# A nanobody against a RelE/StbE family toxin

## The starting design and its interface

The target is an addiction module toxin of the RelE/StbE family from Gammaproteobacteria incertae sedis, possibly one domain of the full protein. The binder is a 119-residue nanobody, numbered sequentially rather than by an antibody scheme. All structures here are computed, as is every verdict on whether a mutation strengthens, weakens or maintains binding; nothing was measured.

Target sequence: MAWKIKFSARLKKDFRRIGAQQLLKIKAYLEKVKALDNPRKLGKPLKSRFKGLWRYRVGDYRLVCEIQDQDLIVLVVRVASRKEVYNR

Starting nanobody: QVQLQESGGGLVQAGGSLRLSCAASGTDSGFYLMGWYRQAPGKQREWVAGIFTTGRLNYADFVKGRFTISRDNAKNTVFLQMNSLKPEDTAVYYCNRERPLTSPDDGPWGKGTQVTVSS

A model of the two together, with the target as the first chain:
Amino acid sequence: MAWKIKFSARLKKDFRRIGAQQLLKIKAYLEKVKALDNPRKLGKPLKSRFKGLWRYRVGDYRLVCEIQDQDLIVLVVRVASRKEVYNR
Amino acid sequence: QVQLQESGGGLVQAGGSLRLSCAASGTDSGFYLMGWYRQAPGKQREWVAGIFTTGRLNYADFVKGRFTISRDNAKNTVFLQMNSLKPEDTAVYYCNRERPLTSPDDGPWGKGTQVTVSS
Repeated sequence: MAWKIKFSARLKKDFRRIGAQQLLKIKAYLEKVKALDNPRKLGKPLKSRFKGLWRYRVGDYRLVCEIQDQDLIVLVVRVASRKEVYNR
Repeated sequence: QVQLQESGGGLVQAGGSLRLSCAASGTDSGFYLMGWYRQAPGKQREWVAGIFTTGRLNYADFVKGRFTISRDNAKNTVFLQMNSLKPEDTAVYYCNRERPLTSPDDGPWGKGTQVTVSS
């Protein structure tokens, strides 16, 4: 069984704001997730009103994903920088 | 920047129904994840319902099947259908973009739309 990584269409603008070196790290990380039998071997679940979403950490970025077990899809729905996570 | 405008509130008798709307406009007005919140006087704002990018839905426990969140992507509009309304549902209702891993406490928040449920 092979997992697929997909991105929400809304993320295209977000990726343009991320530097090339950070994008390479994110892509390399997602290739590791794609290769796992269980994509939940990495990352952690979100809680409360976001229950059902999964989070990965890649350098200064956090990837929020929806894992679709029936279709074997990891859908990335948000890419947040460390500054956005701590921003008040 | 996105601007959110809530509408559809009003005065309704207990057991009645209302349909709230949340229109997005402005720069980058598309929706990622969206949520409805409410705030009664003297209480903290509380989450009511959310809709994920895939269209998956999530509800606070107190909703108990009475409310339905939905979305019309062509109109950049999110809805909250509220049925079987109770006096304790009286509050100002707000929509907002959900930003997982970031607190929504500082906004931006719109003016909201008042829902008043009489007994």

The nanobody sits across the target's Ser48 to Leu53 loop and the neighboring strands. In CDR1, Tyr32 rests on target Arg10 and Leu33 on Val77. In CDR2, Phe52 covers target Phe50 and Leu53, while Thr54 hydrogen-bonds to Glu66. CDR3 runs along target Arg78, with Pro100 against Phe50 and Val64. Target Arg49 is held by the binder's Tyr37, Trp47, Asn58, Glu98 and Pro104.

Each step mutates the nanobody and is compared with the current lead, the best design so far, initially the starting sequence.

## CDR1 and CDR2 near target Arg10 and Arg49

Step 1 is Tyr32Leu, replacing the CDR1 ring that lies on target Arg10. It is predicted to be tolerated, without displacing the lead. The leucine settles against target Val77 and Arg78, and binder Arg99 loses its backbone hydrogen bond to Arg78. Gains and losses may roughly cancel.

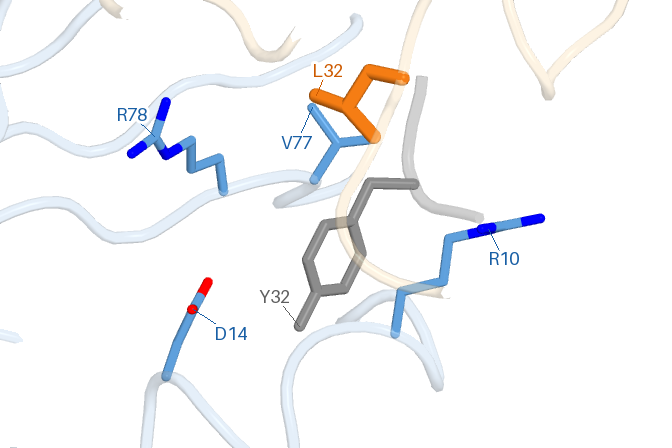
Tyr32Leu with target Arg10, Asp14, Val77 and Arg78; in the close-ups, the old side chain is gray, the new one orange and target residues blue. Each close-up shows one of several predicted models, with close polar atoms joined by dashes; a bond that most other predictions lack is treated as absent in the text.

Step 2, Asn58Leu, changes a CDR2 residue that hydrogen-bonds to the backbone of target Arg49. The predicted effect is strongly negative, and no reliable binding mode emerges. Leucine is close to asparagine in size but has no polar group, so the missing hydrogen bond is the likely cause.

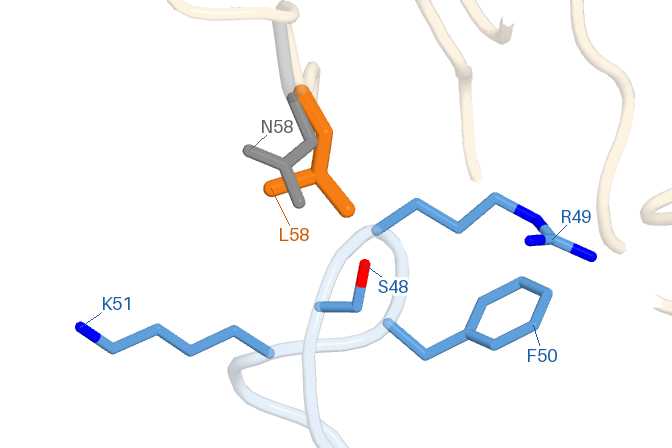
Asn58Leu laid onto the earlier design's pose, beside target Ser48 to Lys51.

In step 3, Phe31Lys replaces a CDR1 residue that only grazes target Arg10. The mutation is computed to be neutral and is not kept. The lysine brushes target Ser8 and Ala9, while binder Tyr32 gains a hydrogen bond to Arg10 and CDR3 loses hydrogen bonds to Arg78. Position 31 seems to contribute little in this pose.

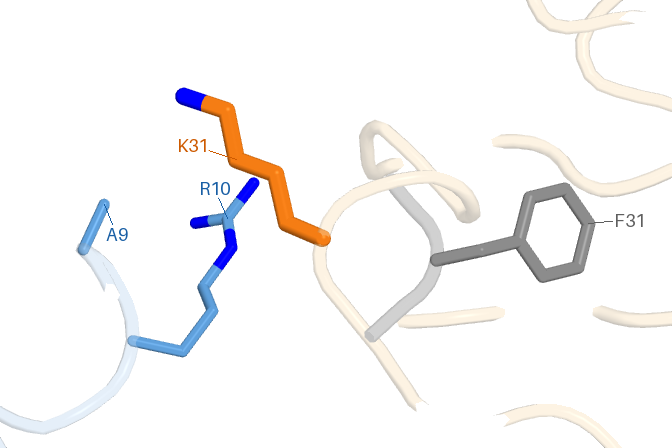
Phe31Lys near target Ala9 and Arg10, with the old binder laid onto the new pose.

## CDR3 and position 58

Step 4 makes Thr102Ser in CDR3, where the threonine hydrogen-bonds to target Arg78. This is computed to be favorable, and the variant becomes the current lead. Serine keeps that bond and adds one from its backbone to target Arg49, while binder Phe52 and Arg56 gain contact with Gly52. Dropping the methyl group may let the loop settle more easily while preserving the hydroxyl.

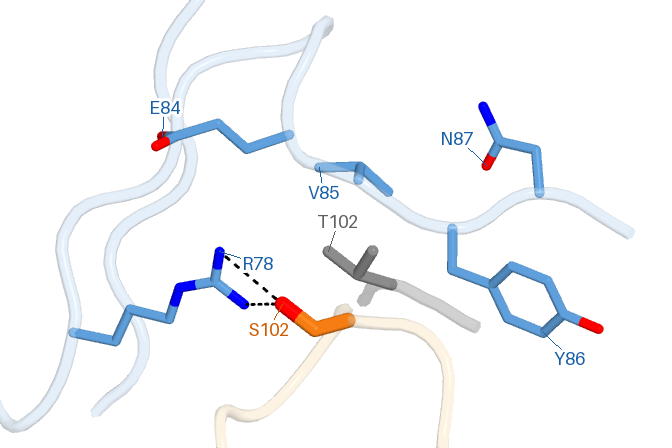
Thr102Ser with target Arg78 and Glu84 to Asn87.

Step 5 tries Asn58Met, at a residue that now hydrogen-bonds to the backbone of both Arg49 and Lys51 on the target. It is predicted to be severely damaging, and the complex cannot be placed with confidence. Methionine is more flexible than leucine, but flexibility apparently cannot replace the amide's hydrogen bonds.

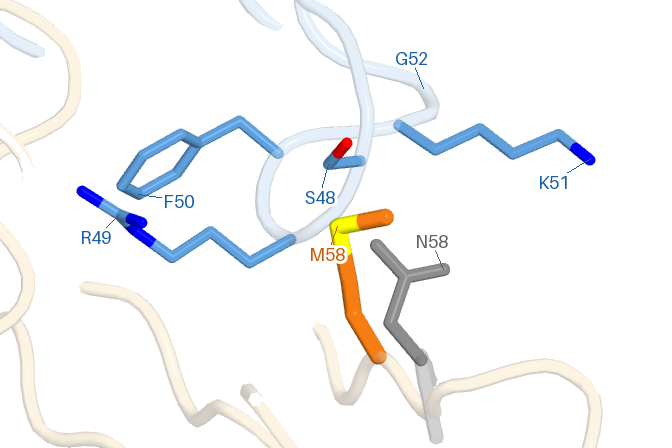
Asn58Met beside target Ser48 to Gly52.

Step 6 is Leu101Gly. This CDR3 leucine nestles against target Leu46, Arg62, Val64 and Val85, and shares a backbone hydrogen bond with Tyr86. Removing its side chain is predicted to be advantageous, so the current lead now carries Leu101Gly/Thr102Ser. The glycine only skims target Leu46, Arg78 and Val85. Meanwhile CDR1 rearranges, with the Gly30 backbone bonding to target Arg10 and Phe31 reaching Val77. Local contacts do not explain the gain, but a smaller, more flexible residue may let the whole nanobody seat better.

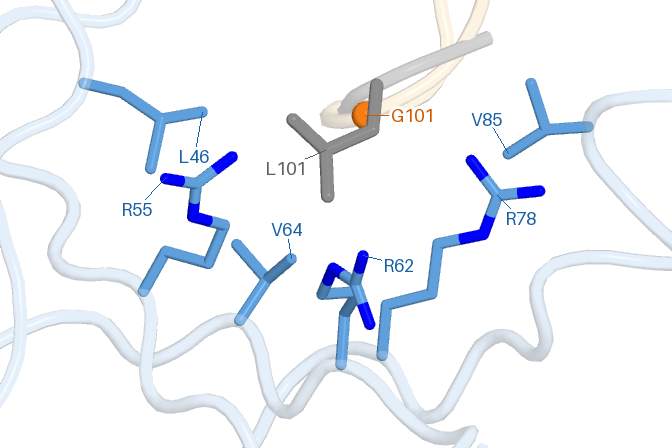
Leu101Gly among target Leu46, Arg55, Arg62, Val64, Arg78 and Val85.

Step 7, Asn58Asp, alters the amide that bonds to the target backbone at Arg49 and Lys51 and also leans on Lys51. The mutation is computed to be highly unfavorable, leaving no dependable pose. Aspartate has nearly the same shape, and its charge might seem suited to this basic loop, but it cannot donate a hydrogen bond. Neither can the leucine or methionine side chains, which suggests that the asparagine's donor group is what matters.

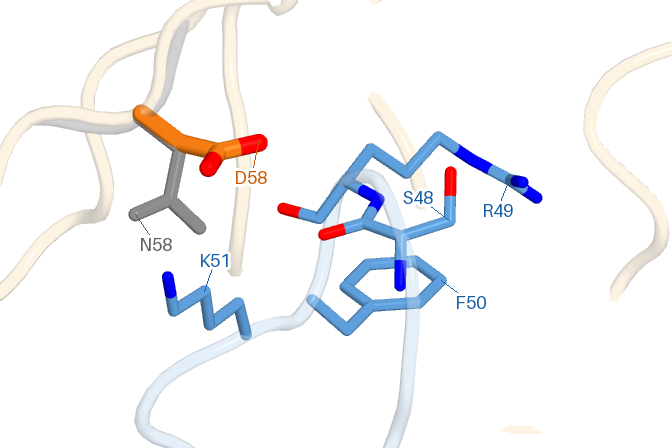
Asn58Asp laid onto the earlier design's pose, next to target Ser48 to Lys51.

In step 8, Asp106Glu lengthens a CDR3 residue that has no lasting target contact in the current lead. The predicted effect is negligible, and the lead stands. Glutamate finds no steady partner either, as fits a conservative swap outside the interface. Elsewhere in this variant, binder Arg56 forms a salt bridge with target Glu66.

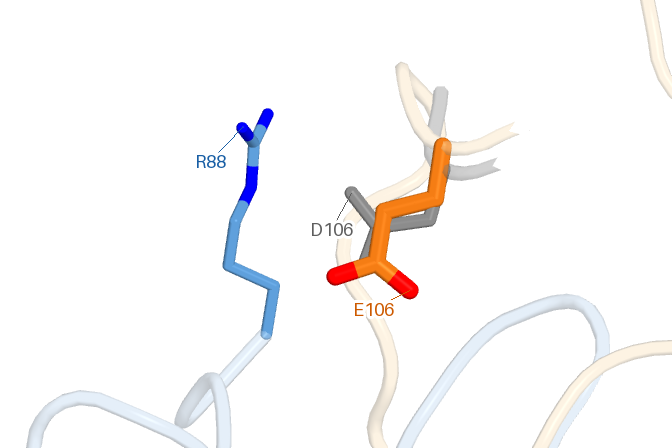
Asp106Glu with target Arg88.

## Loop positions facing the target's basic residues

Step 9 is Gly30Ala in CDR1, where the glycine backbone hydrogen-bonds to target Arg10. It is computed to be unfavorable and is dropped. Alanine retains the bond, although framework Tyr37 loses its hydrogen bond to target Arg49. The added methyl may restrict the loop and nudge the nanobody, but the local contacts give no clear answer.

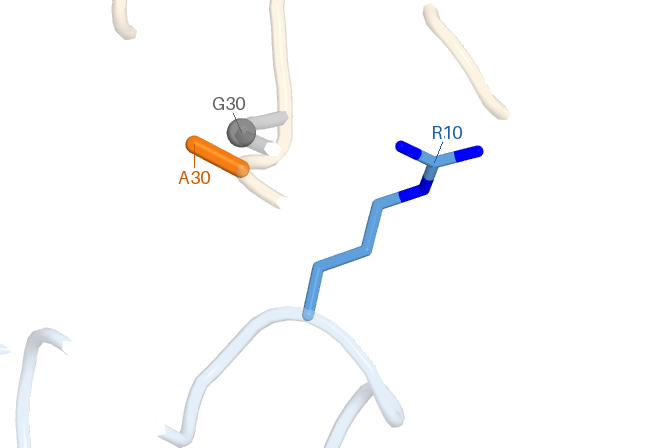
Gly30Ala beside target Arg10.

Step 10, Arg56Asp, reverses the charge of a CDR2 residue lying against target Gly52. The predicted effect is sharply negative, with no trustworthy arrangement of the two proteins. Although much of the site is basic, this position is within reach of target Glu66. A short acidic side chain probably gives up the Gly52 contact and repels that glutamate.

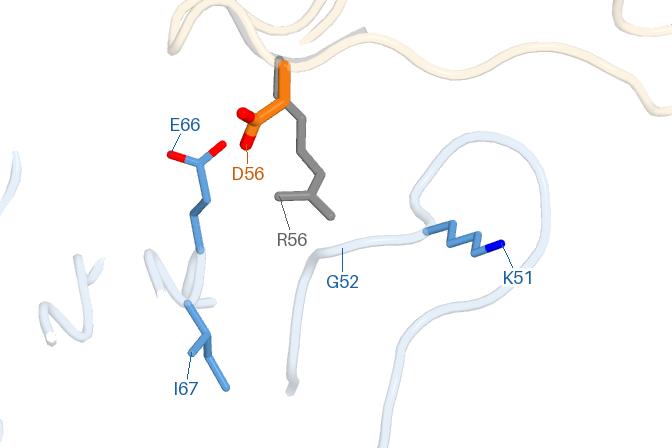
Arg56Asp laid onto the earlier design's pose, with target Lys51, Gly52, Glu66 and Ile67.

Step 11 introduces Gly101Arg, where the glycine makes only light contact with target Leu46, Arg78 and Val85. It is predicted to be very damaging, and the modelled pose becomes uncertain. Arginine would bring bulk and positive charge close to target Arg55, Arg62 and Arg78. Glycine ahead of leucine, with arginine far behind glycine, fits a position that prefers to stay small and uncharged.

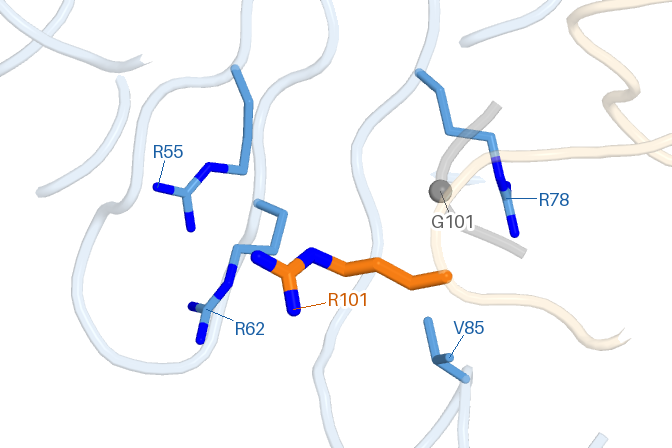
Gly101Arg with target Arg55, Arg62, Arg78 and Val85.

In step 12, Asp28Gln removes the charge from a CDR1 residue at the fringe of target Arg10. The swap is predicted to be tolerated, and the current lead is unchanged. Glutamine is just as loosely engaged, while binder Gly30 and Thr53 lose their Arg10 contacts. This edge of the interface appears forgiving.

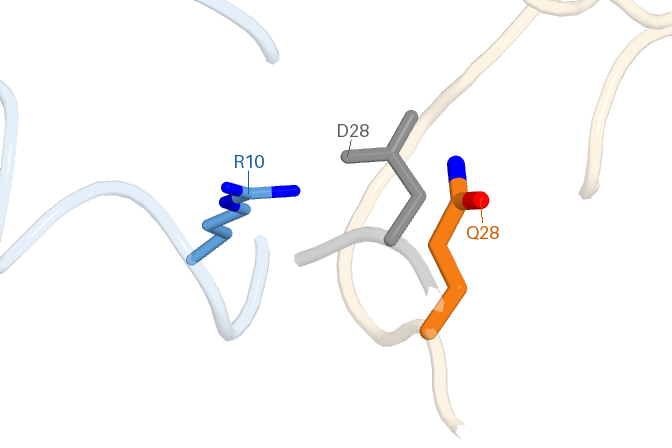
Asp28Gln near target Arg10.

## The Phe50 patch and its rim

Step 13 is Leu33Phe, enlarging a CDR1 side chain that now presses on target Arg49 and Phe50. It is computed to be strongly unfavorable. Phenylalanine touches the same residues, but the nanobody shifts: its Tyr32 moves onto target Phe50 and Arg78, and the hydrogen bonds from Gly30 to Arg10 and Tyr37 to Arg49 disappear. The ring is probably too large for the space.

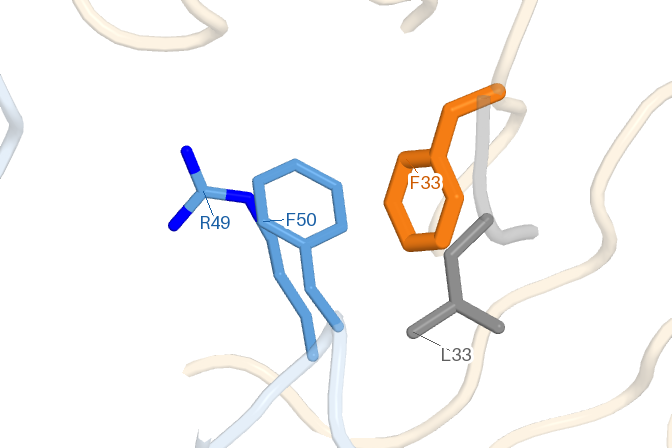
Leu33Phe against target Arg49 and Phe50.

Step 14, Phe52Asn, replaces the CDR2 ring that covers target Phe50 and Leu53. The mutation is predicted to be badly damaging, and no convincing complex forms. A small polar amide likely leaves this hydrophobic patch without a suitable partner.

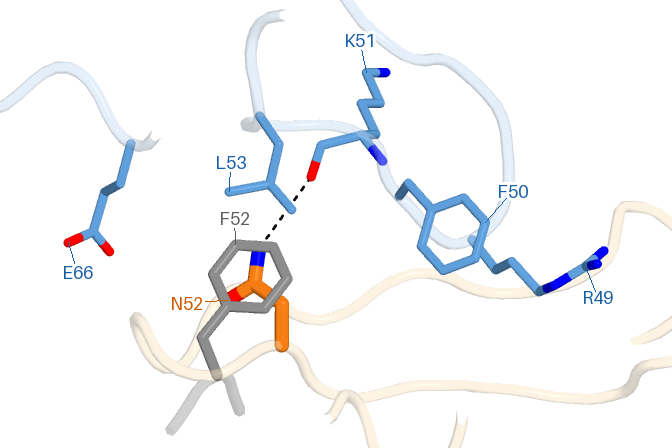
Phe52Asn laid onto the earlier design's pose, with target Arg49, Phe50, Lys51, Leu53 and Glu66.

Step 15 makes Pro104Trp, at a CDR3 proline with no persistent target contact in the current lead. The predicted effect is large and negative. Tryptophan merely brushes target Arg88, so contacts do not account for the loss. The proline may help shape CDR3, or the bulky indole may disturb the loop.

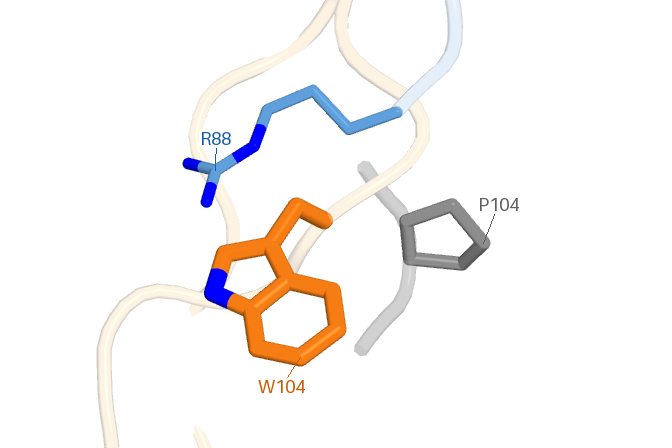
Pro104Trp near target Arg88, with the old binder laid onto the new pose.

In step 16, Thr53Val exchanges a hydroxyl for a methyl on a CDR2 residue resting against target Arg10. It is computed to be about neutral and is not carried forward. Valine keeps the contact, which suggests that shape matters more here than the hydroxyl. Elsewhere, binder Tyr32 gains contacts with target Glu66 and Val77, while Phe31 leaves Val77 and Pro100 leaves Phe50.

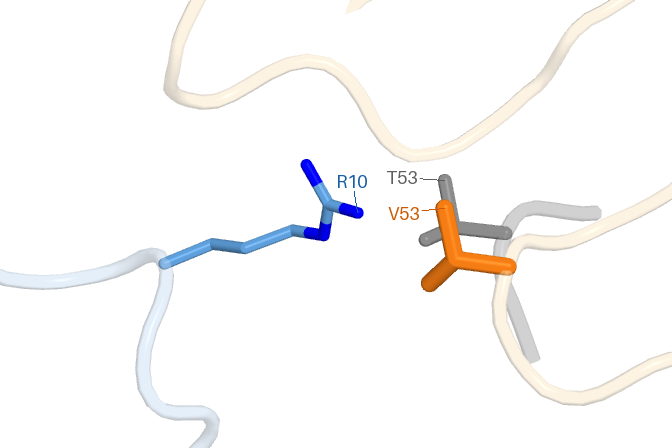
Thr53Val beside target Arg10.

Step 17, Phe52His, puts a different ring in place of the one on target Phe50 and Leu53. This is computed to be very unfavorable. Histidine still meets Leu53 but loses Phe50. Taken with the asparagine result, this suggests that the position needs a large nonpolar surface, which a smaller polar ring does not supply.

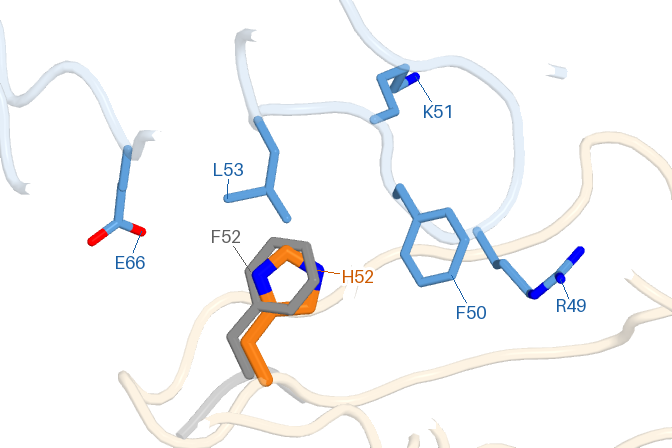
Phe52His with target Arg49, Phe50, Lys51, Leu53 and Glu66.

Step 18 is Leu33Ile, changing the branching of the CDR1 side chain that contacts target Arg49 and Phe50. The predicted effect is positive, and the variant becomes the current lead. Isoleucine keeps only the Phe50 contact. Binder Asp28 gains a salt bridge to target Arg10 as Gly30 and Thr53 let go of it, and Trp47 picks up Ser48. A compact, beta-branched side chain may fit beside Phe50 without the crowding suspected for phenylalanine.

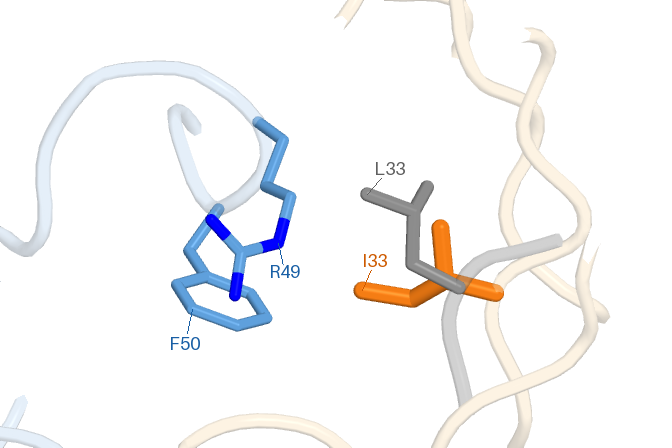
Leu33Ile next to target Arg49 and Phe50.

## The resulting complex

The best design overall carries Leu33Ile/Leu101Gly/Thr102Ser. It is predicted to bind far better than the starting nanobody, with moderate confidence in the modelled interface.

Final nanobody: QVQLQESGGGLVQAGGSLRLSCAASGTDSGFYIMGWYRQAPGKQREWVAGIFTTGRLNYADFVKGRFTISRDNAKNTVFLQMNSLKPEDTAVYYCNRERPGSSPDDGPWGKGTQVTVSS

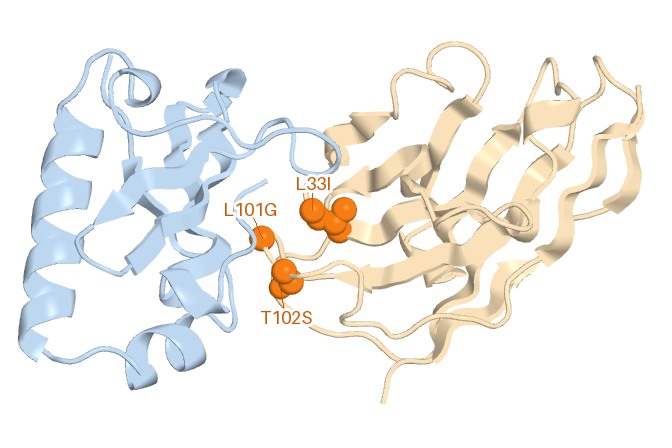
The whole final complex, with the target pale blue, the binder pale orange and the side chains that differ from the start as orange spheres.

## What this target wants from a binder

The predictions favor a close-fitting nonpolar cover for target Phe50, Leu53 and Val77, supplied by binder Phe31, Ile33, Phe52 and Pro100. Position 52 does best with phenylalanine, and position 33 with an aliphatic residue, preferably isoleucine.

Around this patch they favor specific polar partners. Binder Asn58 bonds to the target backbone at Arg49 and Lys51, and none of its replacements is tolerated. Arg56 lies along target Lys51 and Gly52. Binder Glu98 pairs with target Arg49, Arg99 with Asp14 and Thr54 with Glu66, although these positions were not mutated.

In the loops, the predictions favor glycine at 30 and 101, proline at 104, and serine at 102 to bond with target Arg49 and Arg78. Positions 28, 31, 32, 53 and 106 each accept the substitution tried.

The changes to avoid are an aromatic ring at 33, a small polar residue at 52, an acid at 56, loss of the amide at 58, and bulky residues at 101 or 104. Although the site is rich in arginine and lysine, the predictions favor negative charge only where it suits the immediate neighbors.